Target, dihydrofolate reductase from Clostridium sp.: MNLIAVVDSNWGIGCHGGLLVNLPKDMAYFKEKTLNKIVVMGSKTVETFPNKTPLVNRINIVLTSRTEGFHEDFLLYHSIDSLIAALKVYPSEDIFIIGGESIYTQLLPYCHRAFITKIDGFYEADRHFPSLDKMSEWSLVESIPFMDNNIHCSFCQYDKIK

Starting nanobody: QVQLVESGGGLVQAGGSLRLSCAASGSIVSKYPMGWYRQAPGKQRELVAAIFTNDNKYYADSVKGRFTLSRDNAKNTVYLQMNSLKPEDTAVYYCNVLQFSNYWGQGTQVTVSS

A model of the two together, with the target as the first chain:
Amino acid sequence: MNLIAVVDSNWGIGCHGGLLVNLPKDMAYFKEKTLNKIVVMGSKTVETFPNKTPLVNRINIVLTSRTEGFHEDFLLYHSIDSLIAALKVYPSEDIFIIGGESIYTQLLPYCHRAFITKIDGFYEADRHFPSLDKMSEWSLVESIPFMDNNIHCSFCQYDKIK
Amino acid sequence: QVQLVESGGGLVQAGGSLRLSCAASGSIVSKYPMGWYRQAPGKQRELVAAIFTNDNKYYADSVKGRFTLSRDNAKNTVYLQMNSLKPEDTAVYYCNVLQFSNYWGQGTQVTVSS
Repeated sequence: MNLIAVVDSNWGIGCHGGLLVNLPKDMAYFKEKTLNKIVVMGSKTVETFPNKTPLVNRINIVLTSRTEGFHEDFLLYHSIDSLIAALKVYPSEDIFIIGGESIYTQLLPYCHRAFITKIDGFYEADRHFPSLDKMSEWSLVESIPFMDNNIHCSFCQYDKIK
Repeated sequence: QVQLVESGGGLVQAGGSLRLSCAASGSIVSKYPMGWYRQAPGKQRELVAAIFTNDNKYYADSVKGRFTLSRDNAKNTVYLQMNSLKPEDTAVYYCNVLQFSNYWGQGTQVTVSS
């Protein structure tokens, strides 16, 4: 499976239930990577979606203890074991973990690639992605610099060595 | 209690077409996202296509452009139109609610000869 995230220089991903910053080019990159694919998220990530509705033209999966309060086109799973079993019907390369912090942390052991947009700078964050730069099993294999909303960024790809 | 009955399978030459039907009990086709799955001998069951309550669709890359999923809410039925069939499409085809179900019908066999 893959992860996809936007992080600041300290691997921060959000603050007070919101996103760090508005990045239109990164939103286009996210859509390109995930369109017609499978996205896996937590309930807090759903709360950030417009009208709390699923991302269009994607299979939207939520790992949550909740049984109700979601749009009917979200697929709900209540444990890692049930989620992993359900994901077997999809190609592993088509599955993207899109957050938040708890979901990234719990599913990282099952992932082999990460698409990390790095923002150059430090933002107020109360949620973090596990720093792949501190993990010997993960290797940065590509970094492409770009500018988004006058912010220096990079599209990074990490591959799991083992 | 949900009942799902697959039909429309058969033997067809490569390049041919088949239309699969999934008749469901109750109103589940209009209320829940629905999917078509297939399982070839010795392989894991895979999702082939899905249709959501807002008529958004998903297709596996192996069938995109060849298969078309549709539904008729009045008949509580989901259809899979399969065109340009290949021997690799040979499998038992199942329909189900996409969310999760331990229930699987008997399926419908599709056999594509070269």

The site spanned target strand residues I38, I59 and L75 to Y77, loops including N36, K37, V56, N57, E72, D73 and Y90, and helical residues such as V89. The nanobody met it with CDR2, CDR3 and framework positions 37, 47 and 61, numbered sequentially along the chain. Every structure and every effect on binding described here was computed, not measured.

The first design, N54D/Y58P in CDR2, was expected to be a much weaker binder than the starting sequence. Binder N54 had only grazed target D73, while Y58 had rested against target N36, I38 and I59. The variant had no reliable pose. Proline removed the aromatic surface and restricted the backbone, and aspartate put a negative charge near D73, so either swap could have been responsible.

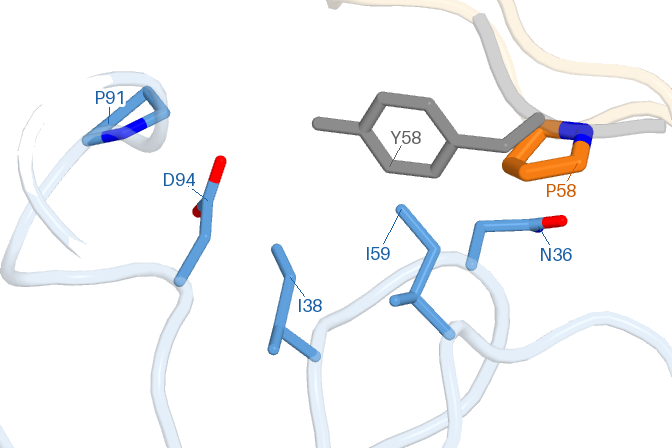
Y58P laid onto the parent's pose near target N36, I38 and I59, with the old side chain gray, the new one orange and target residues blue. Here and below, any dashes link polar atoms that lie close in one sampled model; the text follows the consensus of the predictions, so the two can differ.

With L98E/F100I in CDR3, the modelled interface deteriorated sharply. Binder L98 had packed against target L75, and F100 against target Y77, but the new design could not be placed with confidence. A carboxylate is a poor partner for leucine, and isoleucine lacks a flat ring, so both hydrophobic contacts may have suffered.

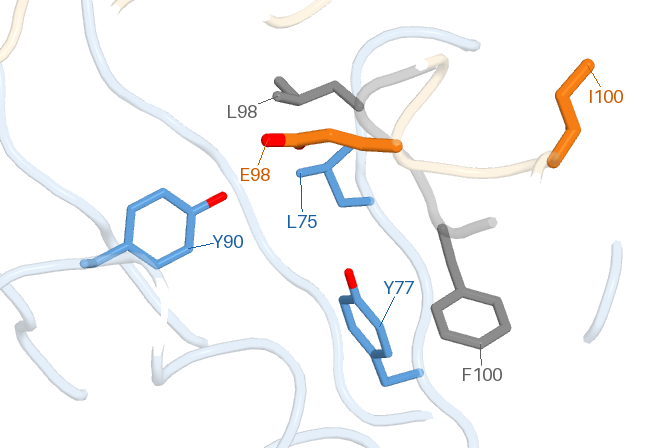
L98E/F100I laid onto the parent's pose, with target L75, Y77 and Y90.

T53E/F100L was also expected to bind far more weakly. In CDR2, binder T53 had hydrogen-bonded to target E72 and D73, and no dependable pose remained. Glutamate would bring a longer, negative side chain to that acidic pair, a plausible source of repulsion, although F100L also removed the ring beside target Y77.

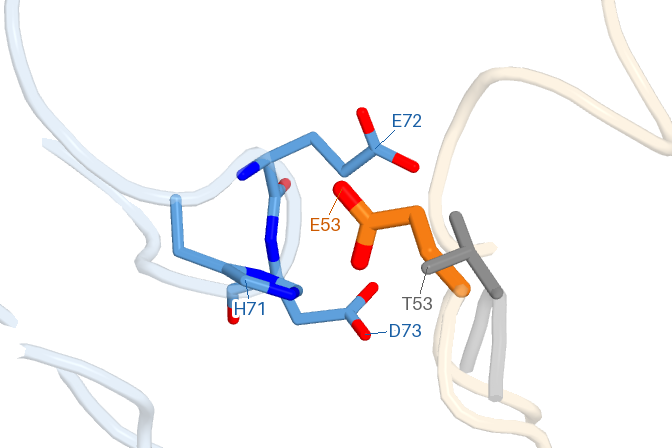
T53E laid onto the parent's pose, with target H71, E72 and D73.

The modelled interface deteriorated badly with L98Y/Q99L. Binder Q99 had lain against target L75 and L76 and hydrogen-bonded to the L76 backbone, a bond that a leucine side chain cannot make. Tyrosine at 98 may also have been too bulky beside target L75. With the pose uncertain, neither idea could be checked.

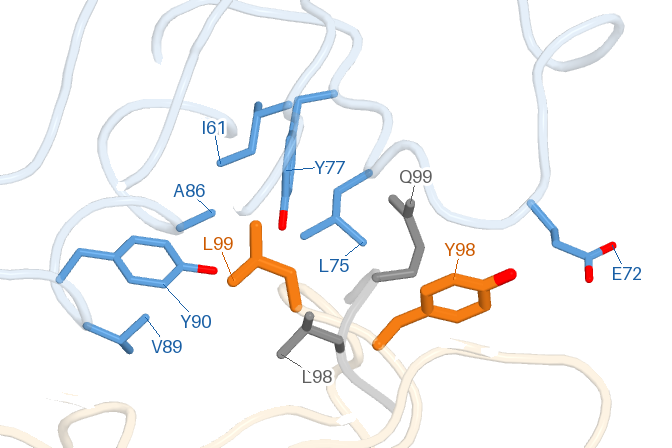
L98Y/Q99L laid onto the parent's pose, with target residues including L75, Y77 and Y90.

N56R/L98I gave a design expected to be a far weaker binder, again without a trustworthy pose. Binder N56, in CDR2, had only brushed target V56 and N57, and arginine added length and charge there. Isoleucine kept position 98 hydrophobic but moved the branch closer to the backbone, which might have spoiled the fit against target L75.

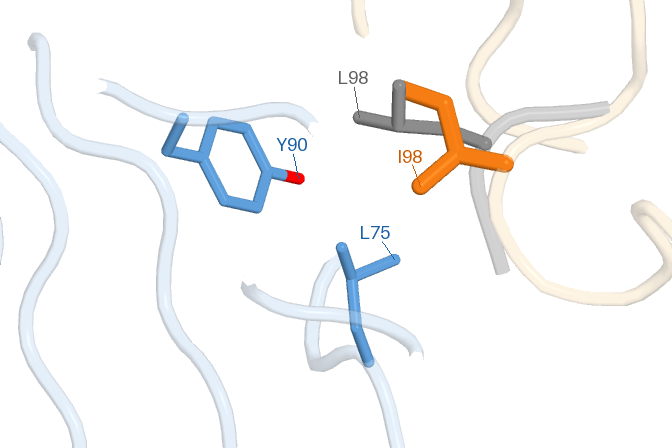
L98I laid onto the parent's pose, with target L75 and Y90.

For F52W/N54T, the modelled interface deteriorated greatly. Binder F52 had packed against target I59 and D73, with N54 at the fringe of D73. No convincing arrangement emerged for the variant. The larger indole may have crowded that space, though an effect of threonine on the CDR2 loop could not be excluded.

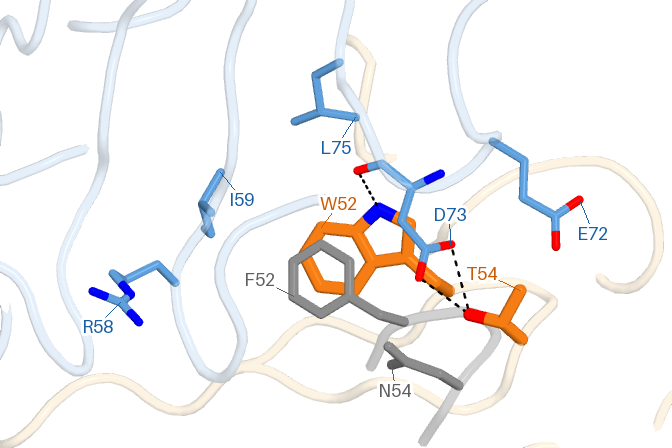
F52W/N54T, with target residues including I59, E72 and D73.

F52M/Y59V was expected to be a stronger binder. Binder M52 packed against target I59 and D73, as phenylalanine had, and neither tyrosine nor valine at binder position 59 touched the target consistently. The contacts therefore did not explain the gain. Flexible methionine may have fitted more comfortably, or valine may have acted indirectly on CDR2. Both swaps were carried forward in the new parent sequence.

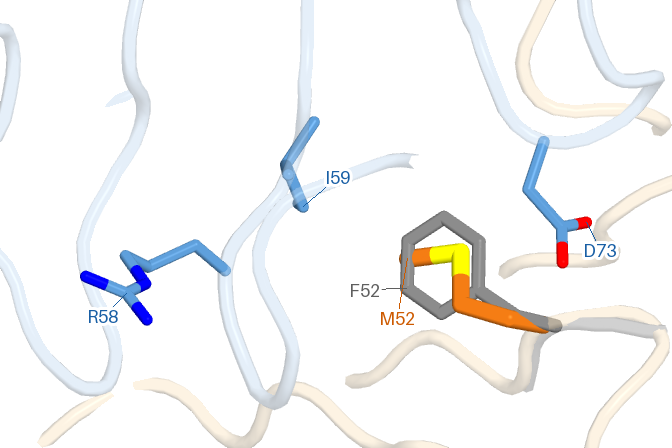
F52M, with target R58, I59 and D73.

On that background, P33L/N56D made the modelled interface deteriorate severely, leaving no credible pose. Binder P33, in CDR1, had lightly touched target E72, D73 and L75, while binder N56 had packed against target V56. Leucine would add bulk and remove proline's backbone restraint, and aspartate would add charge at similar size. This design alone could not separate those effects.

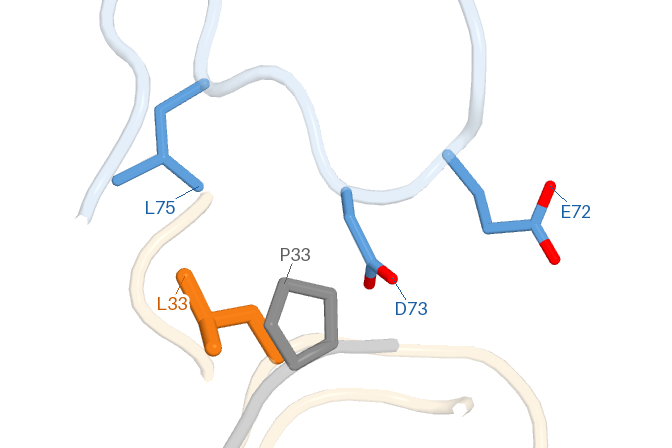
P33L laid onto the parent's pose, with target E72, D73 and L75.

K57T/Y58W left the modelled interface about as good as that of the parent sequence. Binder T57, like the lysine before it, barely reached target N36 and N57. W58 kept the packing against target N36, I38 and I59 and added a hydrogen bond to the N36 backbone, for which the indole NH is a suitable donor. The backbone of binder V59 also gained a bond to N36. These additions brought no net benefit here, and neither swap was kept.

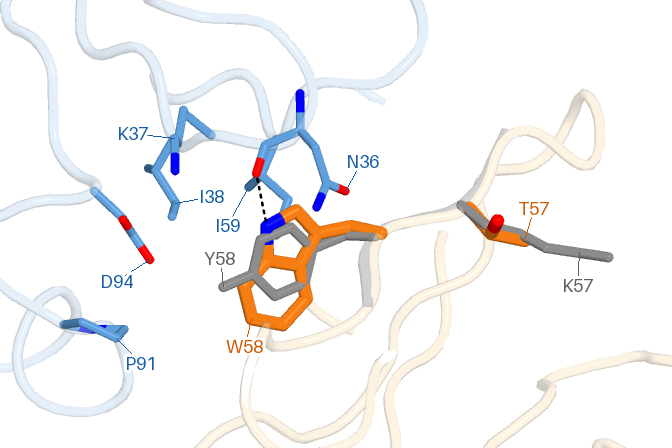
K57T/Y58W, with target residues including N36, K37, I38 and I59.

A far weaker binder was expected from A50P/Y58D, whose pose was unresolved. Binder A50, in CDR2, had just touched target I59, and proline could have distorted the backbone there. Aspartate at 58 replaced a broad ring with a small charged group facing target I38 and I59. Like the earlier proline at 58, it suggested a need for an aromatic side chain, without isolating that effect.

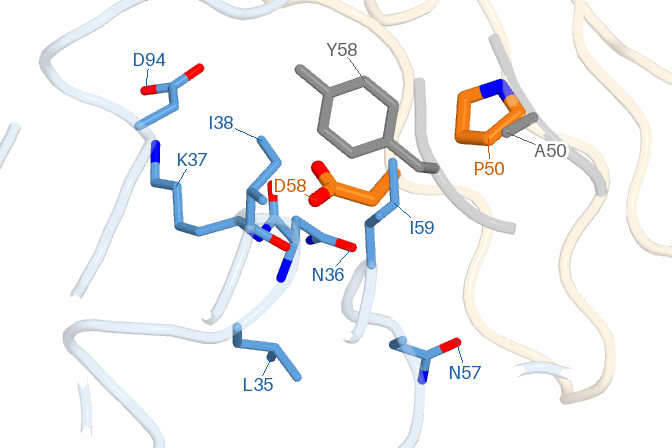
A50P/Y58D laid onto the parent's pose, with target residues including N36, I38 and I59.

T53H/Q99Y caused a large deterioration of the modelled interface. Binder T53 had sat against target E72 and D73, bonding to D73 through both side chain and backbone, and Q99 had bonded to the target L76 backbone. The variant had no well-defined pose. Both new rings can form hydrogen bonds, but their size and geometry may not have suited these partners.

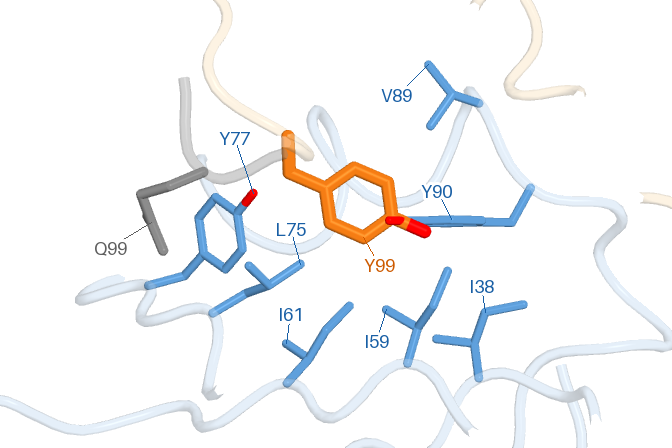
Q99Y laid onto the parent's pose, with target residues including L75, Y77 and Y90.

P33K/T53R was expected to be a much weaker binder too. Both binder positions had faced target E72 and D73, so positive charges might have seemed complementary, yet no reliable complex was predicted. The compact shapes of proline and threonine probably mattered more than charge matching.

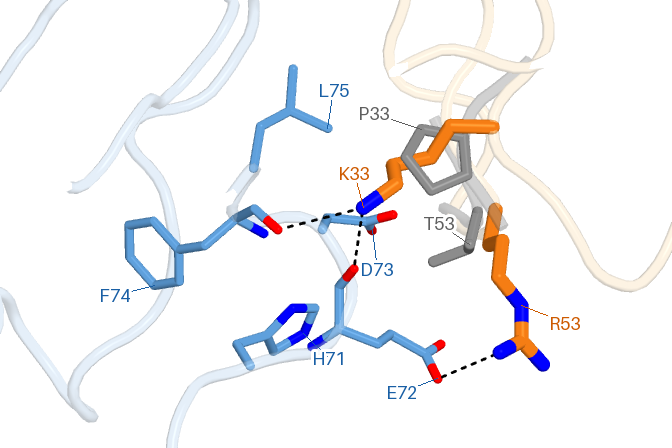
P33K/T53R, with target H71 through L75.

With N56D/Y58W, the modelled interface improved. Binder D56 retained the packing against target V56, extended it to N57 and hydrogen-bonded to the N57 backbone, where a carboxylate can accept a bond from an NH. W58 bonded to the target N36 backbone and packed against N36, K37, I38 and I59, and the backbone bond from binder V59 to N36 reappeared.

Since Y58W had been neutral alongside K57T, either D56 contributed or T57 had masked a benefit. The result also pointed to P33L as the likelier problem in P33L/N56D. Both swaps joined the parent sequence.

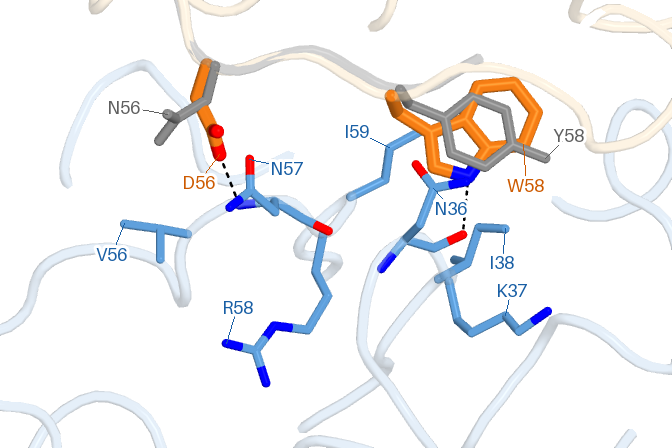
N56D/Y58W, with target residues including N36, K37, V56 and N57.

D56N/L98K was expected to be a far weaker binder than this parent sequence. The swaps removed the carboxylate that had bonded to target N57 and put a charge where binder L98 had met target L75, and the pose became uncertain. Asparagine at 56 had been compatible with a well-defined interface before, including beside W58, so lysine was the more likely cause.

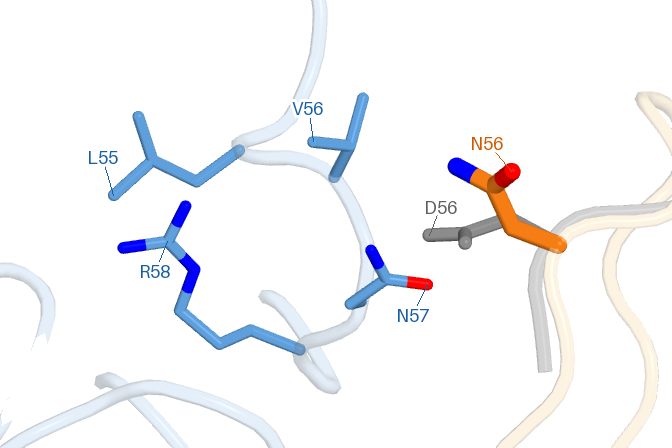
D56N laid onto the parent's pose, with target L55, V56, N57 and R58.

The modelled interface deteriorated steeply with A50R/T53N, and no secure pose was found. Arginine put a long charged chain where binder A50 had skimmed hydrophobic target I59. Asparagine kept position 53 polar but may not have reproduced threonine's bonds to target E72 and D73. The parent sequence was retained.

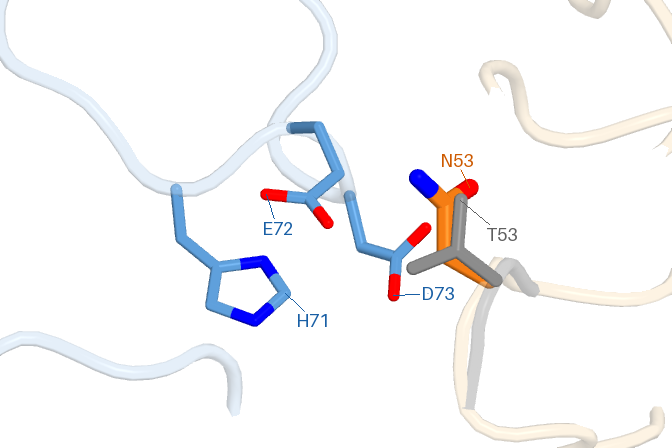
T53N laid onto the parent's pose, with target H71, E72 and D73.

The best design overall carried F52M/N56D/Y58W/Y59V. It had a confidently modelled interface and was expected to be a much stronger binder than the start.

Final sequence: QVQLVESGGGLVQAGGSLRLSCAASGSIVSKYPMGWYRQAPGKQRELVAAIMTNDDKWVADSVKGRFTLSRDNAKNTVYLQMNSLKPEDTAVYYCNVLQFSNYWGQGTQVTVSS

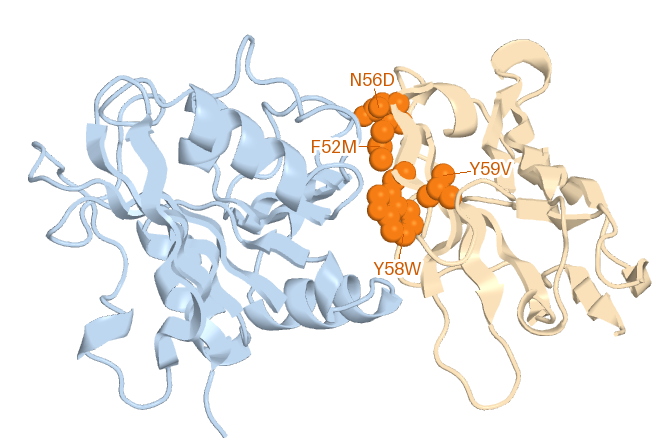
The final complex, with the target pale blue, the binder pale orange and the side chains that differ from the start as orange spheres.

For this target, the predictions favored an interface centred on CDR2. That meant methionine at binder 52 against target I59 and D73, and a small hydroxyl-bearing threonine at 53 for target E72 and D73. It also meant aspartate at 56 bonding to the target N57 backbone, and a large aromatic at 58 covering target I38 and I59. Tryptophan there added a bond to target N36, as did the backbone of binder V59.

In CDR3, the predictions favored leucine at 98 against target L75 and glutamine at 99 for the target L76 backbone. F100's contact with target Y77 was not evident in the final model, although both designs that replaced it fared poorly. The framework contacts persisted untested: binder Y37 on target V89, L47 on V89 and Y90 with a backbone bond to V89, and D61 in a salt bridge with target K37, despite the nearby negative charge of target D94.

The predictions disfavored designs that replaced binder T53, L98 or Q99, enlarged P33, A50 or F52, put arginine at 56, or removed the ring at 58. Because every design changed two positions, these preferences remained inferences from paired swaps.